# Side-chain replacements in a minibinder against a Moraxellaceae protein

The starting design is a 66-residue minibinder made of two helices joined by a loop. Both helices lie along a long helix of the target, a Defence against restriction A N-terminal domain-containing protein from Moraxellaceae, and the first also reaches the target's β-strands. All structures and binding effects described here are computed, and none has been measured.

Target sequence: MKLSEITEKTSLVSDFVKRLAKTARQQVVVVDVLRVSRVSGASARPVHIALDGGQVVKLYIREAPESDQPDGLDIFRIDINSKTQPTTGDFDNSYKPSFNASVDEIAKLVSQGQKAFSARRARAQVTRTKRNRAPANKAQTLKSLLEEAAELDKVITVKTKEKQDLEAQLEKVKQQNAA

Starting design: SRAALRRAYRRIRRRLRRAQRRFLRLFVEYDADPGAFSGEEQALIFPTHDALNHVNRRLIVLAAGD

Computed backbone of the complex, before any changes:
Amino acid sequence: MKLSEITEKTSLVSDFVKRLAKTARQQVVVVDVLRVSRVSGASARPVHIALDGGQVVKLYIREAPESDQPDGLDIFRIDINSKTQPTTGDFDNSYKPSFNASVDEIAKLVSQGQKAFSARRARAQVTRTKRNRAPANKAQTLKSLLEEAAELDKVITVKTKEKQDLEAQLEKVKQQNAA
Amino acid sequence: SRAALRRAYRRIRRRLRRAQRRFLRLFVEYDADPGAFSGEEQALIFPTHDALNHVNRRLIVLAAGD
């Protein structure tokens, strides 16, 4: 499989995400598949996995046509936020843990680091640093995203009520037919 | 109608995922270099994060049983 063909539905990605979420006992907020770029001297497809605890797991996928992997793909680097972690591709020739064992180790590190991550985040919010950058409309983008979230929340409230009313009507009909 | 609810769910999910991806790219930058963000921008990071996560959890509940 070519790197440009990778999506969040690609089995290597979806299996990693599903097992990570289950083992870390966190929900996946979003999976972002970035453009092919140079990473650690290789062409890679970065995949960012946002978890509801606020941590981000970053996968770096390369083509590995000689591997036993079904798609000829290999995760050769994994970061938790900004820290690179060991991967199956970086172990010596005498040890190659299973795909599931590698995912479970990353999930363990996410869970173990959650408290320290939350504390570091809280300290950063108190300590504000000013750095001049070219105008990028980050504040306007964040405001528009916050507004979109509020709008979607309103729509979900309306649709939740509609679903509840529909379910109540279906249950009433079901009980009438059973009697 | 049930078909209308399914269409609405798919539309909401598409909008939410677009917003989540846009936010994630800023959030990854923030985590790597908070000093690159102004005071106003830093003040908006966590409210936006929490608002999008809240919507996501509500959407999961709305989709349950479908």

Binder Phe23, Leu26, Leu44 and Ile45 gather around target Leu142, while binder Leu24 and Val28 rest on the strands. Binder Arg15 and Arg58 form salt bridges with target Glu148 and Asp153. Each round makes replacements in the parent sequence, the best design so far, and is compared with it.

## 1. A51S and L52R

In the second helix, binder Ala51 grazes target Leu146 and Ala149, and binder Leu52 packs on Ala149. Predicted affinity falls sharply, and the variant has no reliable placement on the target. A hydroxyl and a long charged side chain probably suit this nonpolar patch poorly, although their effects cannot be separated. The parent sequence is kept.

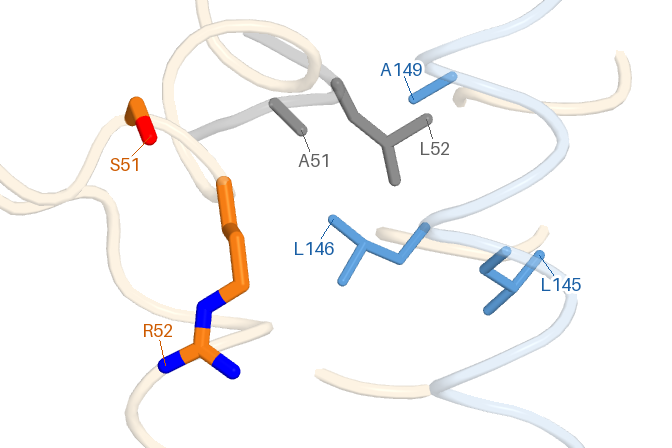
L52R and A51S on the parent's pose near target Leu145, Leu146 and Ala149, with old side chains gray, new ones orange and target residues blue. Only one of the repeated predictions is pictured each time, with dashes for its possible hydrogen bonds; the text follows the consensus of the predictions, so the two can differ.

## 2. R2T and A8L

Early in the first helix, binder Arg2 brushes target Leu166 and binder Ala8 packs on target Lys159. Predicted binding is unchanged, so neither replacement is kept. Thr2 has no stable partner, and Leu8 takes over the contact with Lys159. Binder Leu62 loses its contacts with target Lys159 and Lys163, which may offset any benefit of the larger side chain.

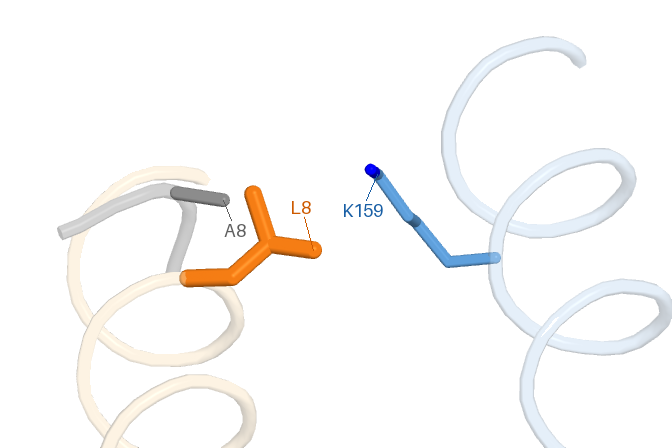
A8L beside target Lys159.

## 3. E41W, P47E and R58N

All three sites lie in the second helix. Binder Glu41 packs on target Lys138 and Ala139, and binder Pro47 skims target Leu146. Binder Arg58 pairs with target Asp153, packs on Ile156 and hydrogen-bonds to Thr157. The set is predicted to be very harmful and is dropped, with no dependable bound structure emerging. Asparagine lacks arginine's reach and charge, and tryptophan removes an acid beside a lysine, so either could contribute.

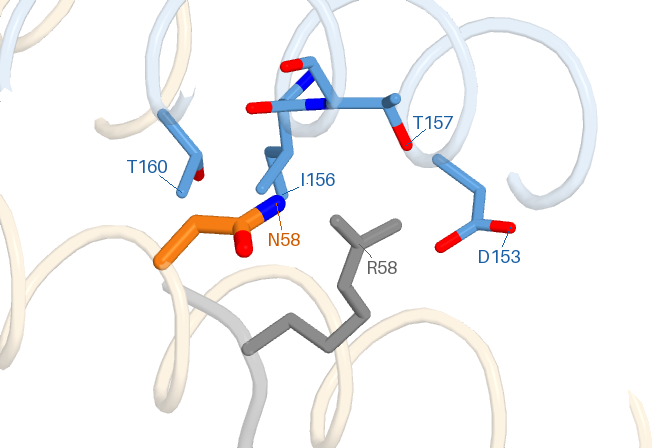
R58N on the parent's pose, with target Asp153, Ile156, Thr157 and Thr160.

## 4. L5M, A36Q and V55F

Binder Leu5 packs on target Lys163, and the backbone of binder Ala36, in the loop, hydrogen-bonds to target Lys138. Binder Val55 sits against target Ala149, Leu152 and Asp153. Predicted binding is reduced, and the parent sequence stands.

Met5 and Gln36 preserve the old contacts, while Phe55 trades Ala149 for target Ile156. Binder Ile12, Leu16 and His54 lose their contacts with target Ile156, Leu152 and Asp153, respectively. The bulky ring may be crowding its neighbours away.

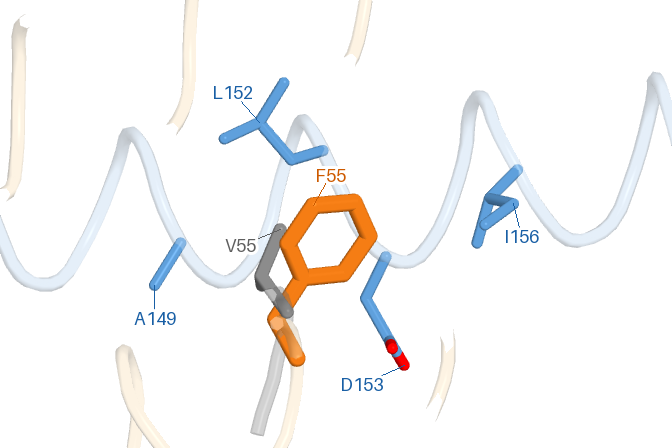
V55F among target Ala149, Leu152, Asp153 and Ile156.

## 5. A43F and N53A

These second-helix residues are peripheral: binder Ala43 just reaches target Arg128, and binder Asn53 grazes target Val29 and Asp52. The pair is predicted to be harmless but brings no gain, and is set aside. Phe43 only brushes target Gln125, and Ala53 has no lasting contact. The added ring apparently finds little surface to cover.

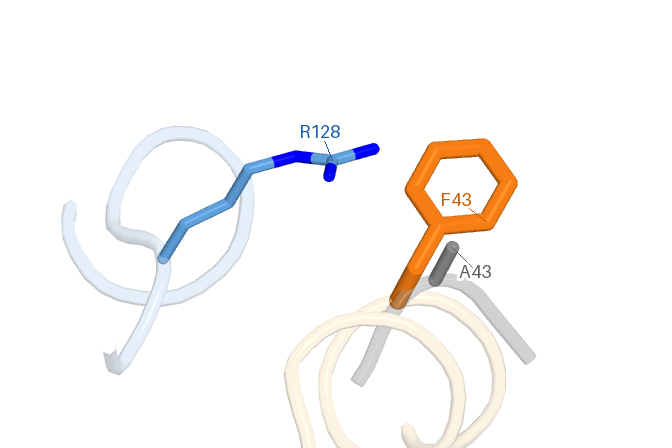
A43F near target Arg128.

## 6. E41L and F46L

Binder Glu41 lies against target Lys138 and Ala139, and binder Phe46 against target Arg121 and Gln125. Predicted affinity falls steeply, leaving the binding arrangement unresolved and the parent sequence in place. Leucine offers neither a charge to complement the lysine nor a flat ring to lie along the arginine, and either loss might matter.

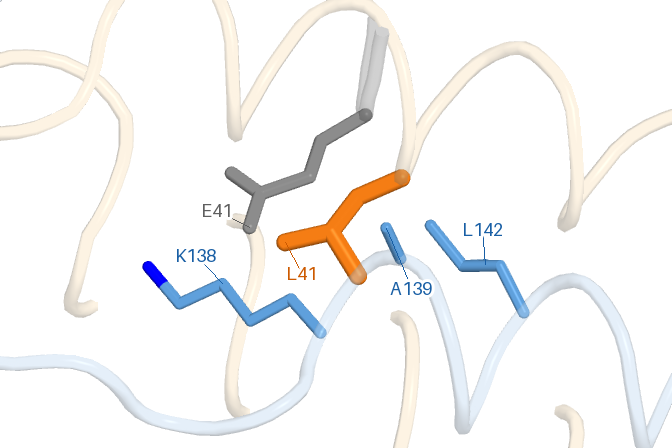
E41L on the parent's pose, beside target Lys138, Ala139 and Leu142.

## 7. L24H and E41M

Binder Leu24, in the first helix, packs on Val30, Ala50 and Val56 of the target's strands. Binder Glu41 contacts target Lys138 and Ala139. Predicted binding is greatly reduced, no convincing complex forms, and both replacements are discarded. A polar histidine may fit badly on the hydrophobic strand surface, but the acid at position 41 is also gone again.

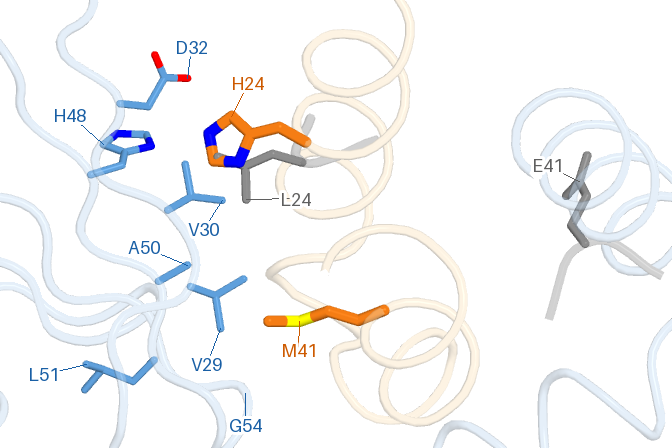
L24H and E41M, with target residues including Val29, Val30, Asp32, His48 and Ala50.

## 8. E41V, F46Y and A64S

Binder Glu41 touches target Lys138 and Ala139, and binder Phe46 touches target Arg121 and Gln125. Near the binder's end, the Ala64 backbone hydrogen-bonds to target Lys163. Predicted affinity falls by a wide margin, with no trustworthy placement, and the variant is dropped. Tyrosine keeps the ring and serine keeps the backbone groups, so suspicion rests mainly on the uncharged Val41.

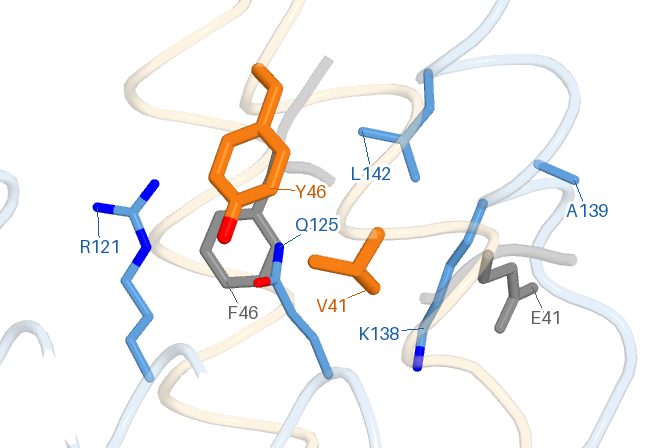
E41V and F46Y on the parent's pose, with target Arg121, Gln125, Lys138, Ala139 and Leu142.

## 9. L26Y, F27Y and E29Y

Late in the first helix, binder Leu26 packs on target Thr141 and Leu142, and binder Phe27 on target Val56. Binder Glu29 forms a salt bridge with target Lys138. Predicted binding is essentially unchanged, and the parent sequence remains.

Tyr26 keeps the old contacts and adds Lys138. Tyr27 stays on Val56 and hydrogen-bonds to the backbone of target Gly54, whereas Tyr29 has no steady partner. These gains may balance the lost salt bridge.

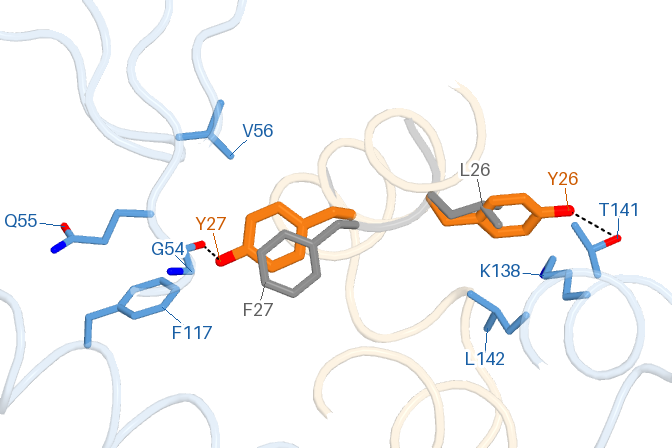
L26Y and F27Y, with target residues including Gly54, Val56, Lys138, Thr141 and Leu142.

## 10. E41I, I45Y and F46Q

These binder sites cluster early in the second helix: Glu41 on target Lys138 and Ala139, Ile45 on target Leu142, and Phe46 on target Arg121 and Gln125. The combination is predicted to be strongly harmful, gives no reliable complex, and is not kept. Another nonpolar residue at position 41 is a plausible cause, though Tyr45 could also crowd Leu142 and Gln46 gives up a ring.

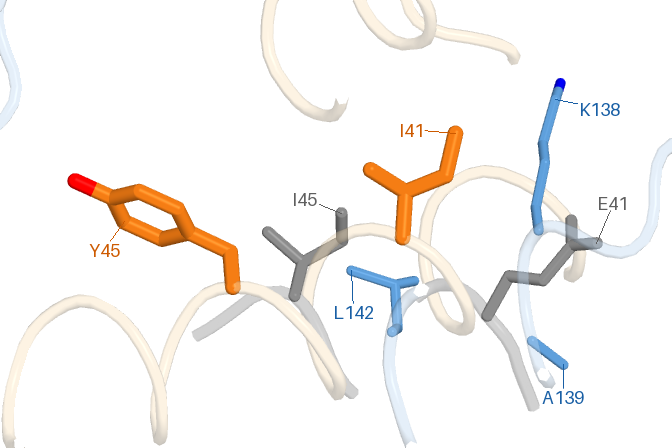
E41I and I45Y on the parent's pose, near target Lys138, Ala139 and Leu142.

## 11. A19E and Y30H

In the first helix, binder Ala19 lightly touches target Leu145 and Glu148, and binder Tyr30 grazes target Ala124. Predicted affinity falls heavily and the placement becomes uncertain, so the parent sequence stays. Glu19 would put a carboxylate beside both a leucine and another acid, which is probably unfavorable. His30 may share the cost.

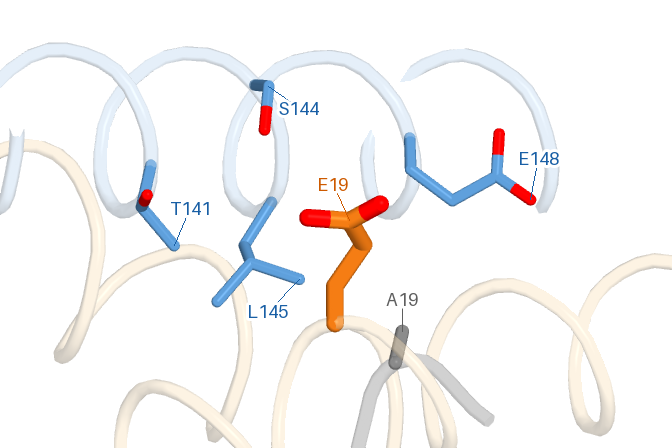
A19E on the parent's pose, facing target Thr141, Ser144, Leu145 and Glu148.

## 12. R15W, F37G and E41D

Binder Arg15 pairs with target Glu148 and packs on Leu152. Binder Phe37, in the loop, packs on target Lys138, and binder Glu41 on Lys138 and Ala139. Predicted binding is about the same, and the replacements are not carried forward.

Trp15 covers target Glu151 and Leu152, while binder Arg22 takes up the salt bridge to Glu148. Gly37 only brushes target Arg133, and Asp41 hydrogen-bonds to the Ala139 backbone. Aspartate's tolerance, in contrast to the nonpolar replacements, suggests that the carboxylate at position 41 matters more than side-chain length.

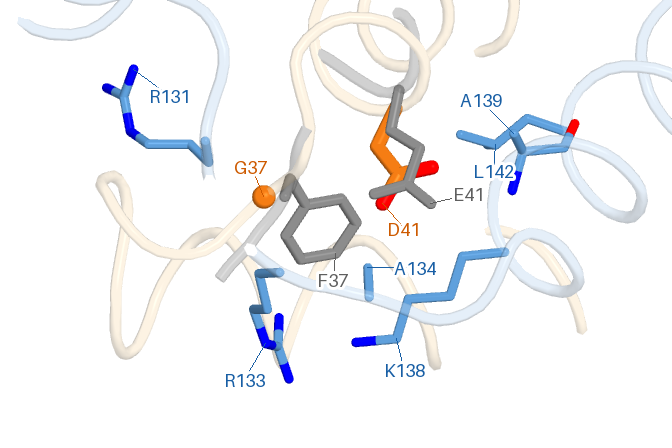
E41D and F37G, with target residues including Arg133, Lys138, Ala139 and Leu142.

## 13. I45K, F46H and T48S

Binder Ile45 packs on target Leu142, binder Phe46 on target Arg121 and Gln125, and binder Thr48 on target Leu142 and Leu145. Together the replacements are predicted to be harmless, without improving on the parent sequence, which is retained.

The binder shifts position. Lys45 now only grazes Leu142, His46 has no stable contact, and Ser48 hydrogen-bonds to the Leu142 backbone. Binder Gln20 and Leu24 lose strand contacts, while binder Phe27 gains target Pro86. The rearrangement may compensate for the lost packing.

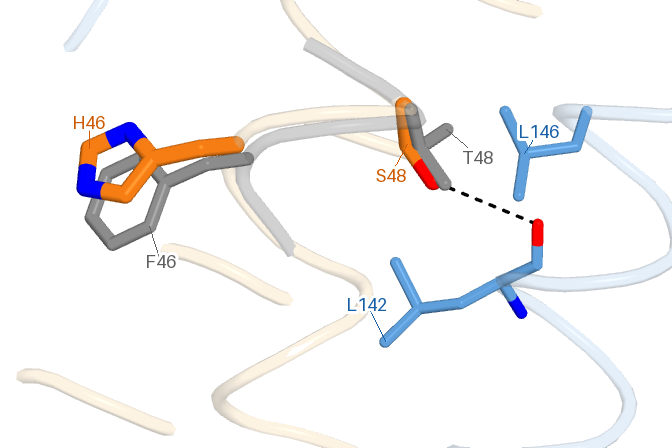
T48S and F46H, with the old binder laid onto the new pose, near target Leu142 and Leu146.

## 14. A51G and N56S

Binder Ala51 makes slight contact with target Leu146 and Ala149, as does binder Asn56 with target Gln27. Predicted affinity holds level, and neither replacement is adopted. Gly51 still grazes Ala149, and Ser56 has no persistent partner. The original side chains probably contribute too little for their shortening to matter.

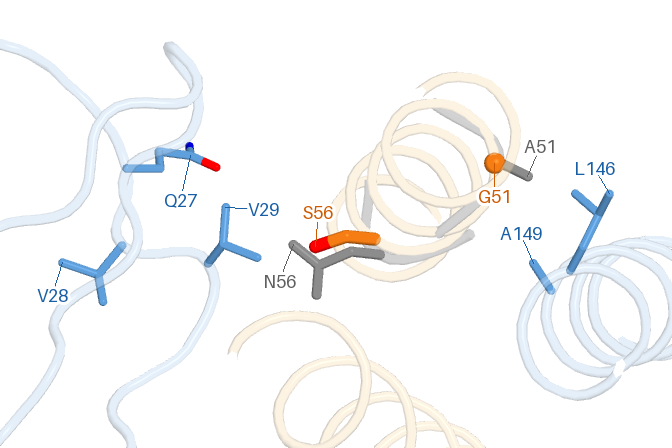
A51G and N56S, with target Gln27, Val28, Val29, Leu146 and Ala149.

## 15. Q42L and A51G

Binder Gln42 skims Thr127 and Arg128 of the target, and binder Ala51 skims target Leu146 and Ala149. Predicted binding is unchanged, so the parent sequence continues. Leu42 finds no stable contact, and Gly51 again just reaches Ala149. A hydrophobic side chain seems to offer little beside this polar stretch of the target.

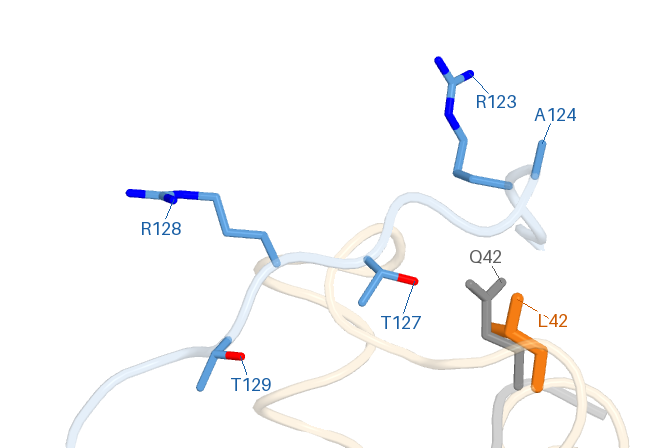
Q42L near target Arg123, Ala124, Thr127, Arg128 and Thr129.

## 16. F46Y and N56H

Binder Phe46 packs on target Arg121 and Gln125, while binder Asn56 is at the edge of contact with target Gln27. Predicted affinity rises sharply, and this variant becomes the parent sequence.

Tyr46 keeps both partners, and His56 now packs on Val29 of the target's strands. The hydroxyl may suit the polar surroundings of position 46, and the imidazole may cover surface that asparagine and serine miss. Neither can be credited alone, and these modest contact changes do not fully explain so large a gain. F46Y also appeared in round 8, which strengthens the case that its companions caused that loss.

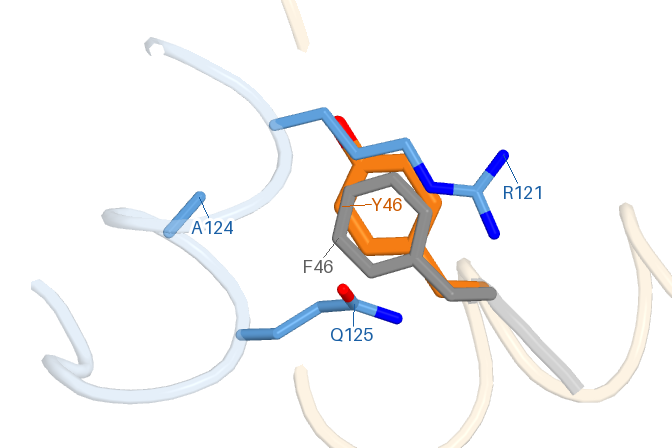
F46Y against target Arg121, Ala124 and Gln125.

## 17. A51L, L59F and G65N

Binder Ala51 grazes target Leu146 and Ala149, binder Leu59 packs on target Ile156, and binder Gly65, in the tail, has no steady partner. Predicted binding is improved, and all three replacements enter the parent sequence.

Leu51 packs on target Leu146, Ala149 and Ala150, and binder Thr48 also gains Leu146. Phe59 only brushes Ile156, and Asn65 has no lasting contact. Leucine filling a nonpolar space that alanine and glycine leave open is the likeliest explanation, although it is not tested alone.

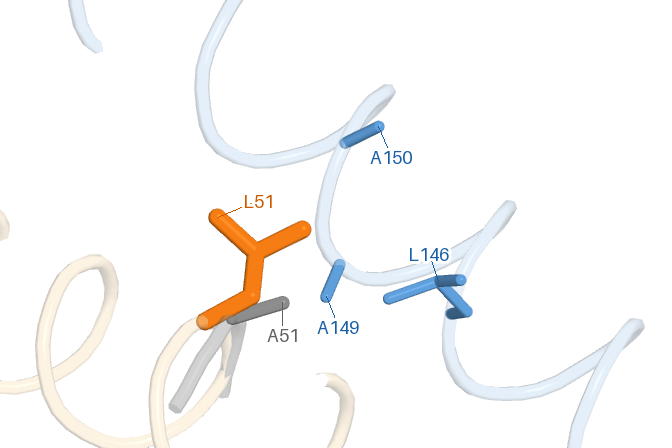
A51L against target Leu146, Ala149 and Ala150.

## 18. L5F and F27L

Binder Leu5 packs on target Lys163, and in this parent sequence binder Phe27 packs on target Val56 and Phe117. Predicted affinity falls, and the pair is not adopted.

Phe5 spreads over target Glu162, Lys163 and Leu166, but binder Leu62 loses its packing on Lys163 and binder Asp66 its salt bridge to it. Leu27 merely grazes target Gly54 and Val56 and no longer reaches Phe117. Since tyrosine is tolerated at position 27, losing the ring is a plausible cause, as is crowding by Phe5.

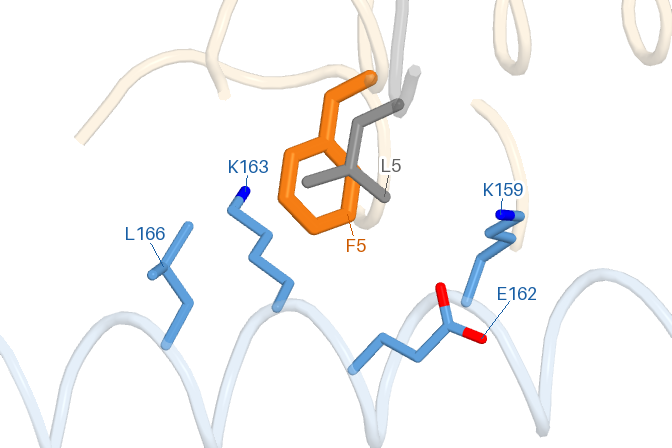
L5F beside target Lys159, Glu162, Lys163 and Leu166.

## The final design and what the target favors

The best design comes from round 17 and carries F46Y, A51L, N56H, L59F and G65N. Its predicted binding is greatly improved over the start, and its interface is modelled with confidence.

Final design: SRAALRRAYRRIRRRLRRAQRRFLRLFVEYDADPGAFSGEEQALIYPTHDLLNHVHRRFIVLAAND

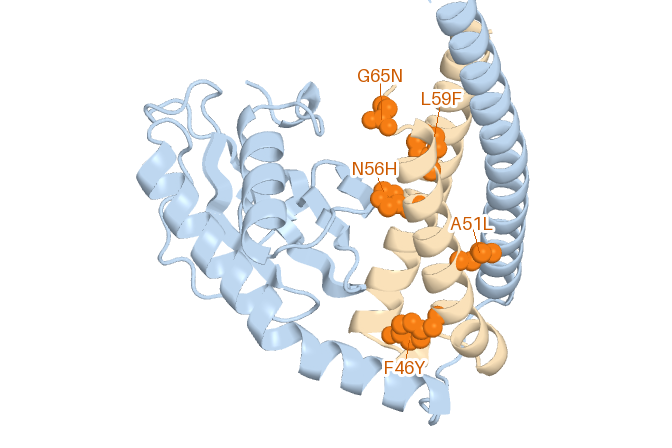
The final complex, with the target pale blue, the binder pale orange and side chains that differ from the start as orange spheres.

The predictions favor nonpolar packing along the target's long helix. Binder Phe23, Leu26, Leu44 and Ile45 cover target Leu142, and binder Leu51, Leu52 and Val55 surround target Ala149. On the strands, the favored binder residues are a hydrophobic one at position 24, an aromatic one at 27 and histidine at 56. That histidine is best kept together with Tyr46, which lies against target Arg121 and Gln125.

Charge appears to matter at particular sites. The predictions favor an acid at binder position 41, near target Lys138 and Ala139, since every variant with a nonpolar residue there loses heavily. They also favor keeping binder Arg58 opposite target Asp153.

Other replacements associated with predicted losses are an acid at binder position 19, histidine at 24, arginine at 52 and phenylalanine at 5 or 55. Each was made alongside others, so these cautions are inferences. The replacements tried at peripheral binder positions 2, 42, 43 and 53 make little predicted difference.